Client: The target is a DUF4238 domain-containing protein from Paracoccus: MANRSHYLPRASVISKLSVMDQALILDAHRRRLEEEAGRYVLKTCVGRREVLRSVRDRMRRLTKTANELGFWLDSEKEAT

The starting antibody Fv, numbered sequentially along its heavy chain (HC) and light chain (LC), is: VH: EVQLVESGGGLVQPGGSLRLSCAASGFTFSDYQMNWVRQAPGKGLEWVANISSDGDTTYYVDSVRGRFTISRDNAKNSLYLQMNSLRAEDTAVYYCARLLAFFTPAGGTEEAYWGQGTLVTVSS VL: DIQMTQSPSTLSASVGDRVTITCRASQSILSALAWYQQKPRKAPKLLIYKASNLASGVPSRFSGSGSGTEFTLTISSLQPDDFATYYCQQYFPSPYTFGGGTKVEIK

Consultant: All structures and effects on binding here are a model's predictions, not measurements.

Client: What does HC p.Gln33His / LC p.Pro93Val do?

Consultant: Predicted binding is greatly improved, and this becomes the template. HC His33 lies against target Trp72, as the glutamine did. LC Val93 keeps the proline's contact with target Phe71 and adds Val19 and Gly70. Wider nonpolar coverage may help, but the two replacements share the credit.

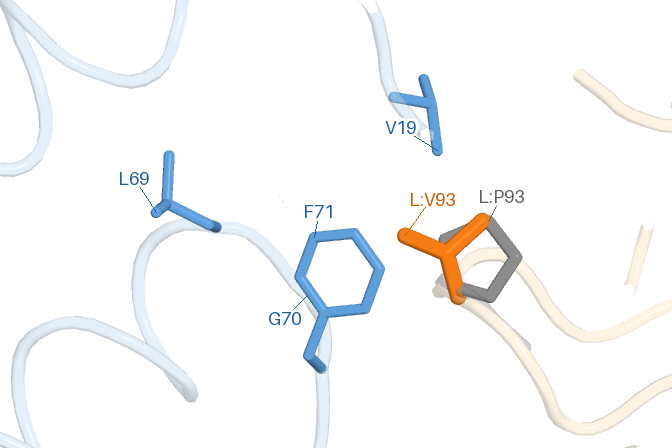
LC p.Pro93Val beside target Val19, Gly70 and Phe71, with the old side chain gray, the new one orange and the target blue. Throughout, dashed lines are the polar contacts of just the one model drawn; the discussion ignores those that don't recur across predictions.

Client: And LC p.Phe92Tyr?

Consultant: It scores below the template. Both rings touch target Val19, Ala23 and Phe71, though LC Ser94 stops packing against target Gly70. The added hydroxyl may suit this greasy patch poorly.

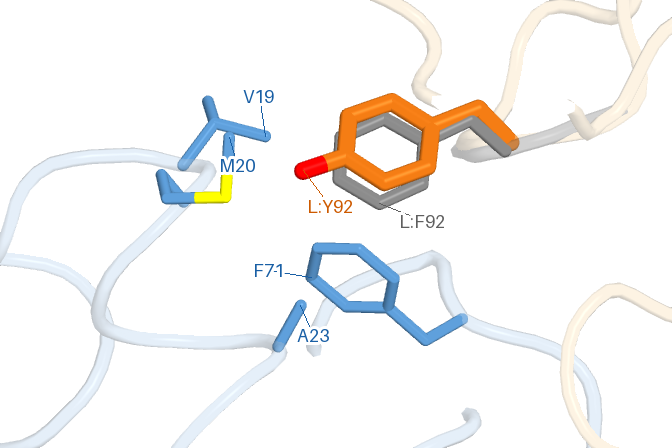
LC p.Phe92Tyr with target Val19, Met20, Ala23 and Phe71.

Client: What about HC p.Asp31Arg / p.Gly107Glu?

Consultant: Predicted binding is essentially unchanged, so the template stays. HC Asp31 only grazes target Asp74 and Glu76, whereas arginine rests on target Ser75 with a backbone hydrogen bond. HC Glu107 just brushes target Ala79. Neither new charge finds a salt bridge.

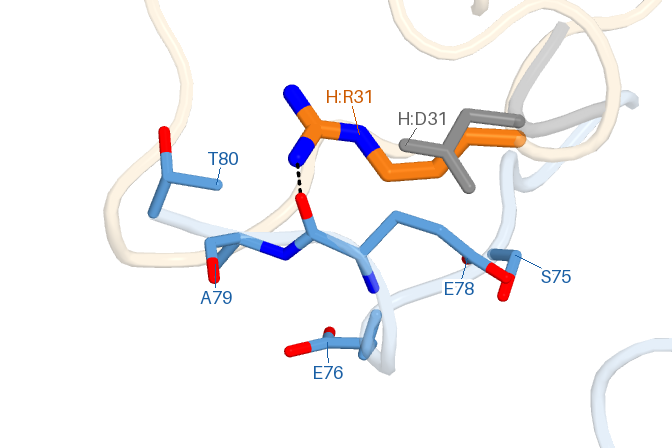
HC p.Asp31Arg near target Ser75, Glu76 and Glu78.

Client: How does HC p.Thr57Asn / p.Ala101Gly / p.Phe102Met / p.Thr109Gly fare?

Consultant: Computed binding goes down sharply. HC Asn57 adds target Glu68 to the threonine's contacts with Asn67 and Trp72. HC Ala101 sits against target Trp72 and Asp74, but glycine hardly reaches Trp72. HC Met102 still meets target Phe71, and HC 109 has no lasting contact either way. Lost packing and a floppier loop from two glycines are plausible causes.

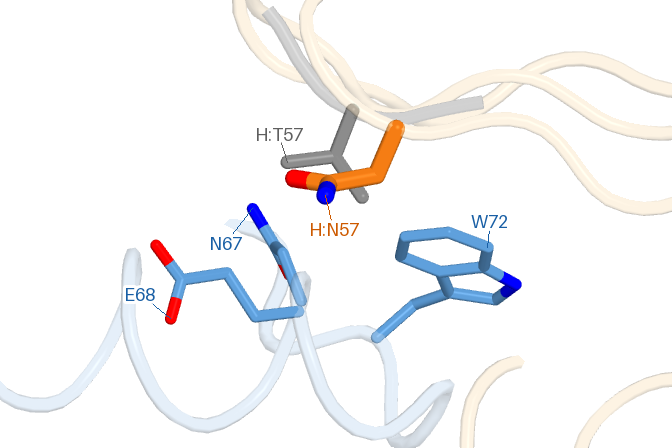
HC p.Thr57Asn with target Asn67, Glu68 and Trp72.

Client: And HC p.Thr57Asn / p.Ala106Arg with LC p.Ser31Lys / p.Phe92Leu?

Consultant: That comes out behind in the prediction. LC Leu92 keeps target Phe71 but loses Val19 and Ala23, suggesting it covers the patch less well than a ring. HC Asn57 again reaches target Glu68, HC Arg106 skims target Glu34, and LC Lys31 finds no partner. HC Phe103 also loses its backbone hydrogen bond to target Trp72.

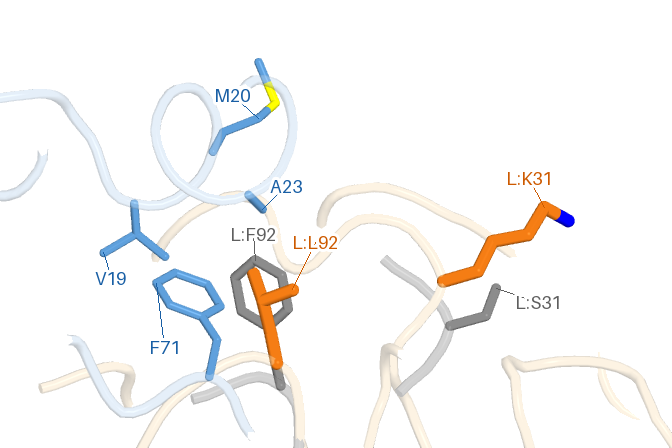
LC p.Phe92Leu / p.Ser31Lys, shown with target Val19, Met20, Ala23 and Phe71.

Client: What happens with HC p.Tyr32Pro / p.Asp56Ser and LC p.Ser28Ala / p.Phe92Asp?

Consultant: The modelled interaction gets much weaker, with no reliable placement of the antibody. In the template, HC Tyr32 touches target Asp74 and Lys77, HC Asp56 forms a salt bridge with target Lys64, and LC Ser28 grazes target Met20. Removing that bridge could hurt, as could putting a charge on the nonpolar patch beside LC 92.

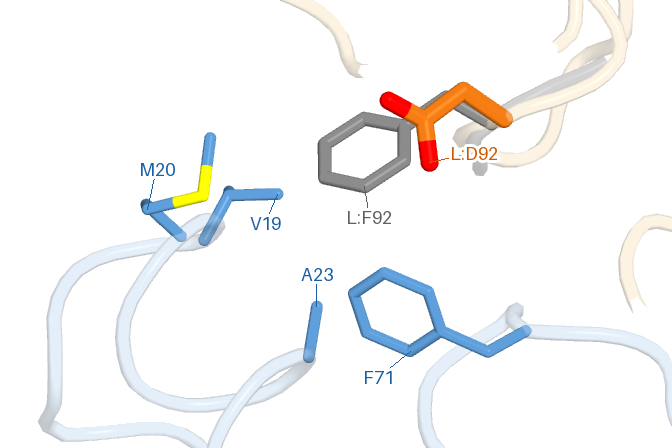
LC p.Phe92Asp laid onto the template's pose, with target Val19, Met20, Ala23 and Phe71.

Client: What about just HC p.Thr57Asn / p.Ala101Gly?

Consultant: Predicted binding is reduced. HC Asn57 gains target Glu68, while HC Gly101 gives up most of the alanine's contact. HC Phe102 leaves target Phe71, and HC Phe103 loses its backbone bond to target Trp72. The drop is smaller than with HC p.Phe102Met / p.Thr109Gly included, so one or both of those probably add harm.

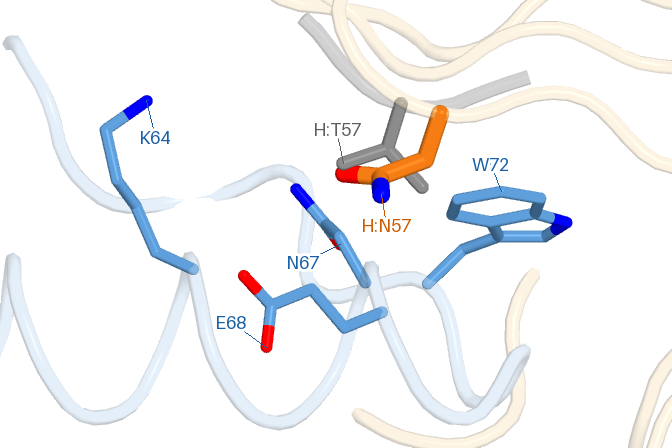
HC p.Thr57Asn among target Lys64, Asn67, Glu68 and Trp72.

Client: And HC p.Thr57Tyr / p.Ala101Phe with LC p.Phe92Val / p.Ser94Thr?

Consultant: It scores far below the template, and the model settles on no convincing arrangement. HC Thr57, HC Ala101 and LC Ser94 all border target Trp72, so larger residues may crowd it. Valine also offers less surface than LC Phe92. The individual effects cannot be separated.

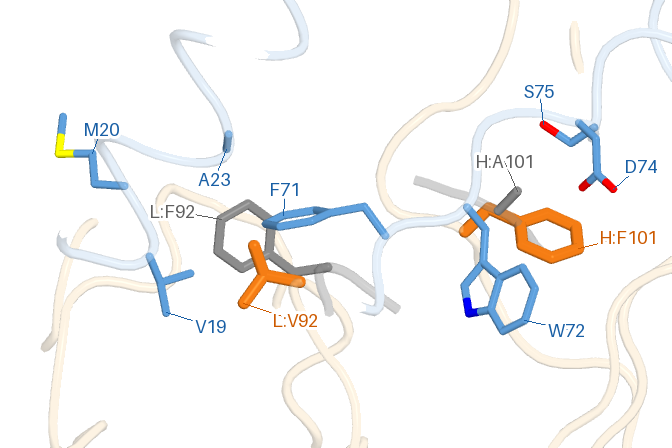
LC p.Phe92Val / HC p.Ala101Phe with target Val19, Ala23, Phe71, Trp72 and Asp74.

Client: How about HC p.His33Met / p.Asn50Trp?

Consultant: Computed binding falls steeply, leaving the docking uncertain. Both original residues press against target Trp72, and there may be no room for a second tryptophan.

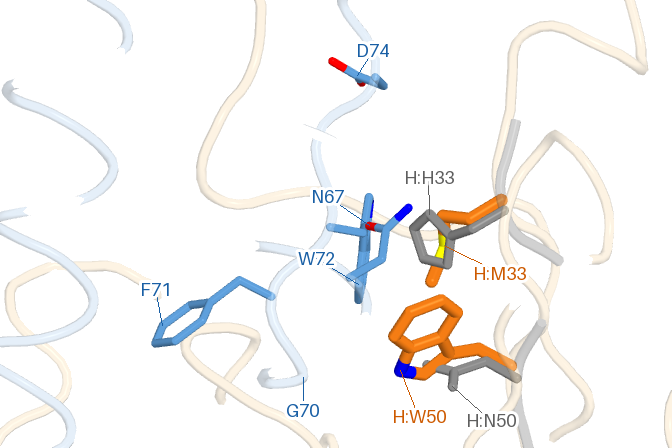
HC p.Asn50Trp / p.His33Met around target Asn67, Trp72 and Asp74.

Client: And HC p.His33Lys alone?

Consultant: It comes out far behind in the prediction, without a trustworthy pose. A long, charged side chain is probably a poor substitute for the histidine ring against target Trp72.

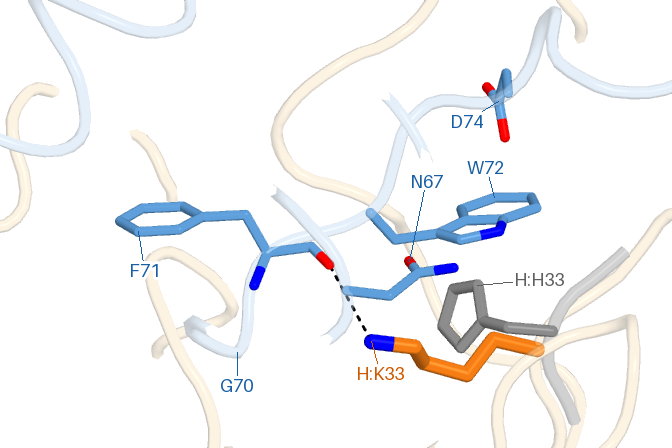
HC p.His33Lys near target Trp72 and Asp74.

Client: What does HC p.His33Ala give?

Consultant: The modelled interaction gets weaker, though less so than with lysine. Alanine still touches target Trp72, and HC Asp31 gains a hydrogen bond to target Ser75. A methyl group seems to fit while supplying less surface than histidine.

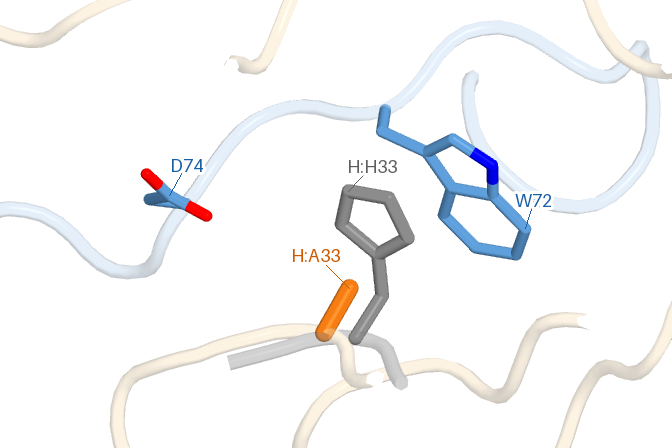
HC p.His33Ala with target Trp72 and Asp74.

Client: What about HC p.Tyr32Lys?

Consultant: Computed binding goes up, making this the template. The lysine keeps the tyrosine's contact with target Asp74 and drops the one with Lys77. HC His33 now reaches target Asp74 too, and HC Arg98 no longer sits near the like charge of target Lys77. Positive charge plausibly suits this mostly acidic loop.

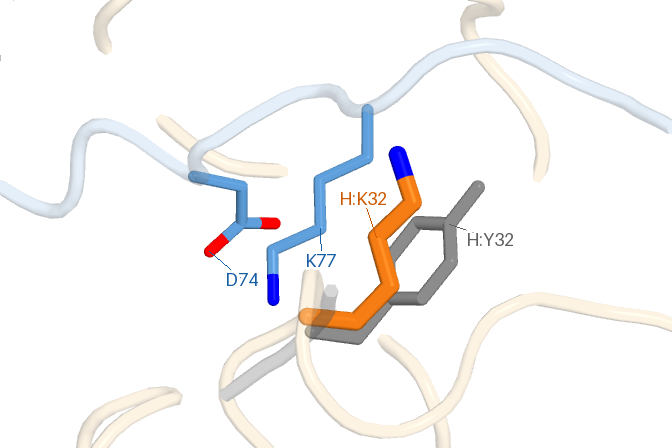
HC p.Tyr32Lys beside target Asp74 and Lys77.

Client: And HC p.Thr57Met?

Consultant: Predicted binding is greatly reduced. Methionine retains target Asn67 and Trp72 and adds Glu68. However, HC Phe102 loses a backbone hydrogen bond to target Trp72, and LC Ser94 its packing on target Gly70. The longer side chain may nudge the target loop out of place.

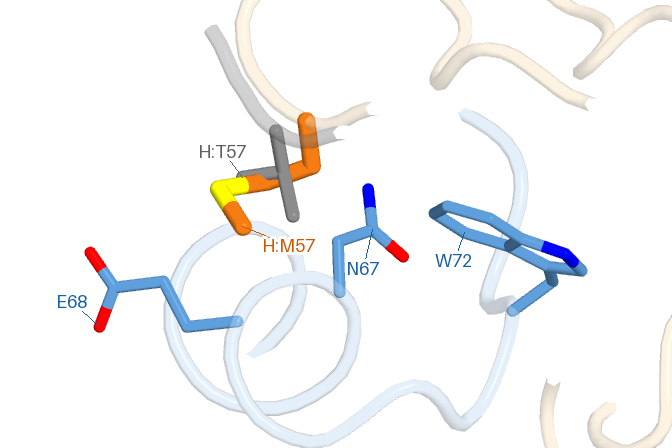
HC p.Thr57Met with target Asn67, Glu68 and Trp72.

Client: How does HC p.Asp31His do?

Consultant: It scores level with the template and is not kept. Both residues bond to the backbone of target Ser75, and histidine trades a hydrogen bond with target Lys77 for one with Glu76. HC Arg98 gains a salt bridge to target Glu78, while HC His33 loses target Asp74. These shifts appear to cancel.

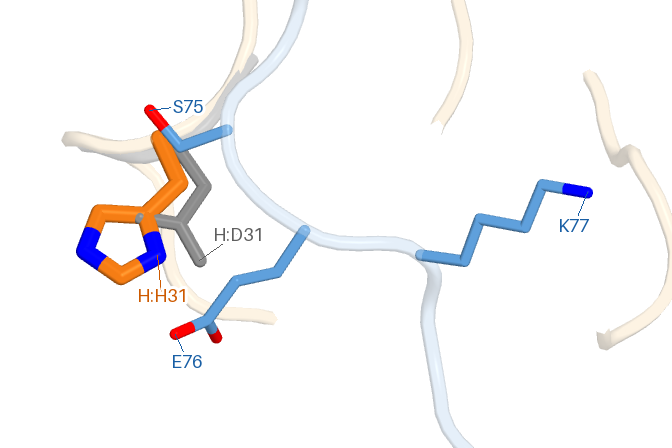
HC p.Asp31His beside target Ser75, Glu76 and Lys77.

Client: And HC p.Asp31His / p.Leu99Met / p.Phe103Met / p.Pro105Arg?

Consultant: This comes out ahead in the prediction and becomes the template. HC Pro105 touches only target Glu76, whereas arginine forms a salt bridge with target Glu34 and lies along Met59, Leu73 and Ser75. HC Met103 keeps target Leu26, Asp27, Phe71 and Leu73, sheds Arg30 and Ala66, and adds a backbone bond to Asp74. HC Met99 grazes target Asp74. Since HC His31 is neutral alone, the gain probably comes from the other three, with the arginine an appealing but unproven explanation.

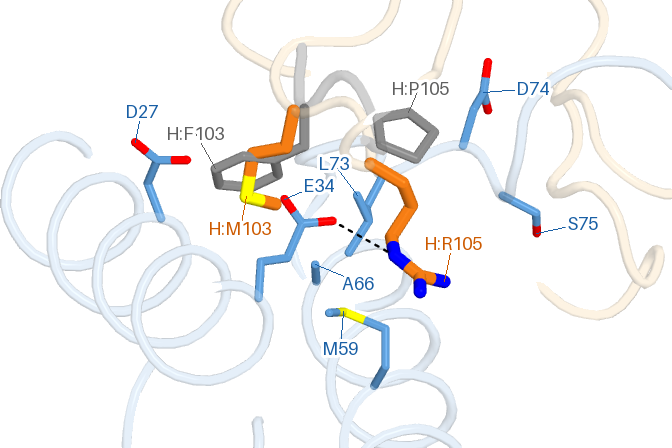
HC p.Phe103Met / p.Pro105Arg with target Asp27, Glu34, Met59, Leu73 and Ser75.

Client: What about HC p.Thr28Ile / p.His33Ile / p.Thr104Asp with LC p.Gln27Val?

Consultant: The modelled interaction gets far weaker. In the current template, HC His33 hydrogen-bonds to target Asp74 through both side chain and backbone; isoleucine keeps only the Trp72 contact. HC Lys32 loses target Asp74 as well. The other three positions touch the target only lightly, so HC 33 is the likeliest cause, though HC Asp104 also puts negative charge near target Glu34.

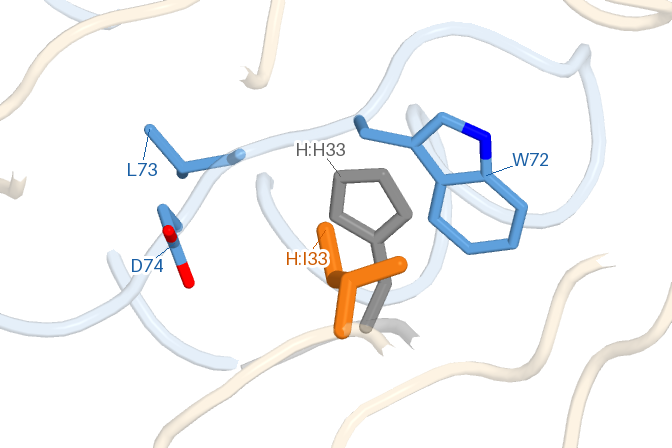
HC p.His33Ile with target Trp72, Leu73 and Asp74.

Client: And HC p.Gly107Leu / LC p.Ser94Gly?

Consultant: Computed binding drops a long way. LC Gly94 retains the backbone bond to target Gly70 but loses the serine's packing there and its hydrogen bond to target Trp72. HC 107 goes from brushing target Lys77 to no lasting contact. The missing hydroxyl may matter most, although leucine could also strain the HC loop.

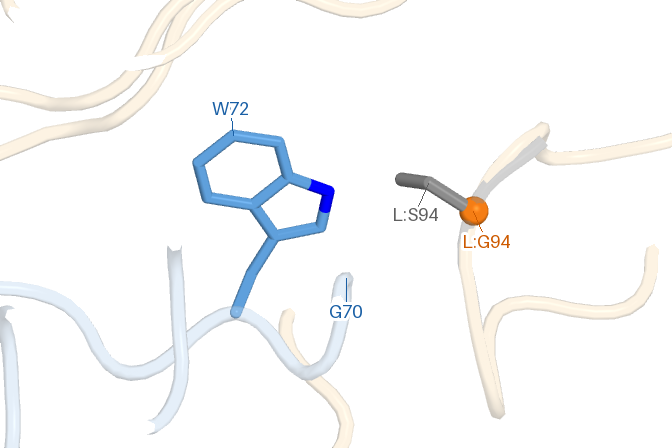
LC p.Ser94Gly with target Gly70 and Trp72.

Client: Which design is best overall?

Consultant: The one carrying HC p.Asp31His / p.Tyr32Lys / p.Gln33His / p.Leu99Met / p.Phe103Met / p.Pro105Arg and LC p.Pro93Val. Its predicted binding is far above the start, with a confidently modelled interface.

Its sequence is: VH: EVQLVESGGGLVQPGGSLRLSCAASGFTFSHKHMNWVRQAPGKGLEWVANISSDGDTTYYVDSVRGRFTISRDNAKNSLYLQMNSLRAEDTAVYYCARMLAFMTRAGGTEEAYWGQGTLVTVSS VL: DIQMTQSPSTLSASVGDRVTITCRASQSILSALAWYQQKPRKAPKLLIYKASNLASGVPSRFSGSGSGTEFTLTISSLQPDDFATYYCQQYFVSPYTFGGGTKVEIK

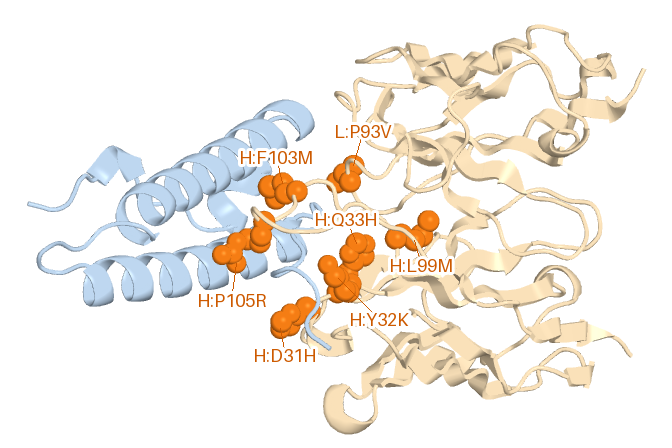
The final complex, with the target pale blue, the binder pale orange and side chains that differ from the start as orange spheres.

Client: What does this target want from a binder?

Consultant: The predictions favor a close fit around the target loop from Gly70 to Asp74. Target Trp72 is central, enclosed by HC His33, Asn50, Thr57, Tyr59 and Ala101 with LC Ser94 and Tyr96. HC 102 and 103 add backbone hydrogen bonds.

The target's Val19, Met20, Ala23 and Phe71 patch suits nonpolar side chains: phenylalanine at LC 92 and HC 102, and valine at LC 93. Around the edge, the models favor complementary charges, with HC Lys32 and Arg98 toward target Glu78, HC Arg105 toward target Glu34, and HC Asp54 and Asp56 toward target Lys64. HC 31 tolerates varied side chains, probably because it bonds through its backbone.

The predictions argue against replacing HC His33, lengthening HC Thr57 or making LC 92 smaller or more polar. Less certainly, since those replacements come in groups, they also disfavor bulky rings beside target Trp72 and glycine at HC 101 or LC 94.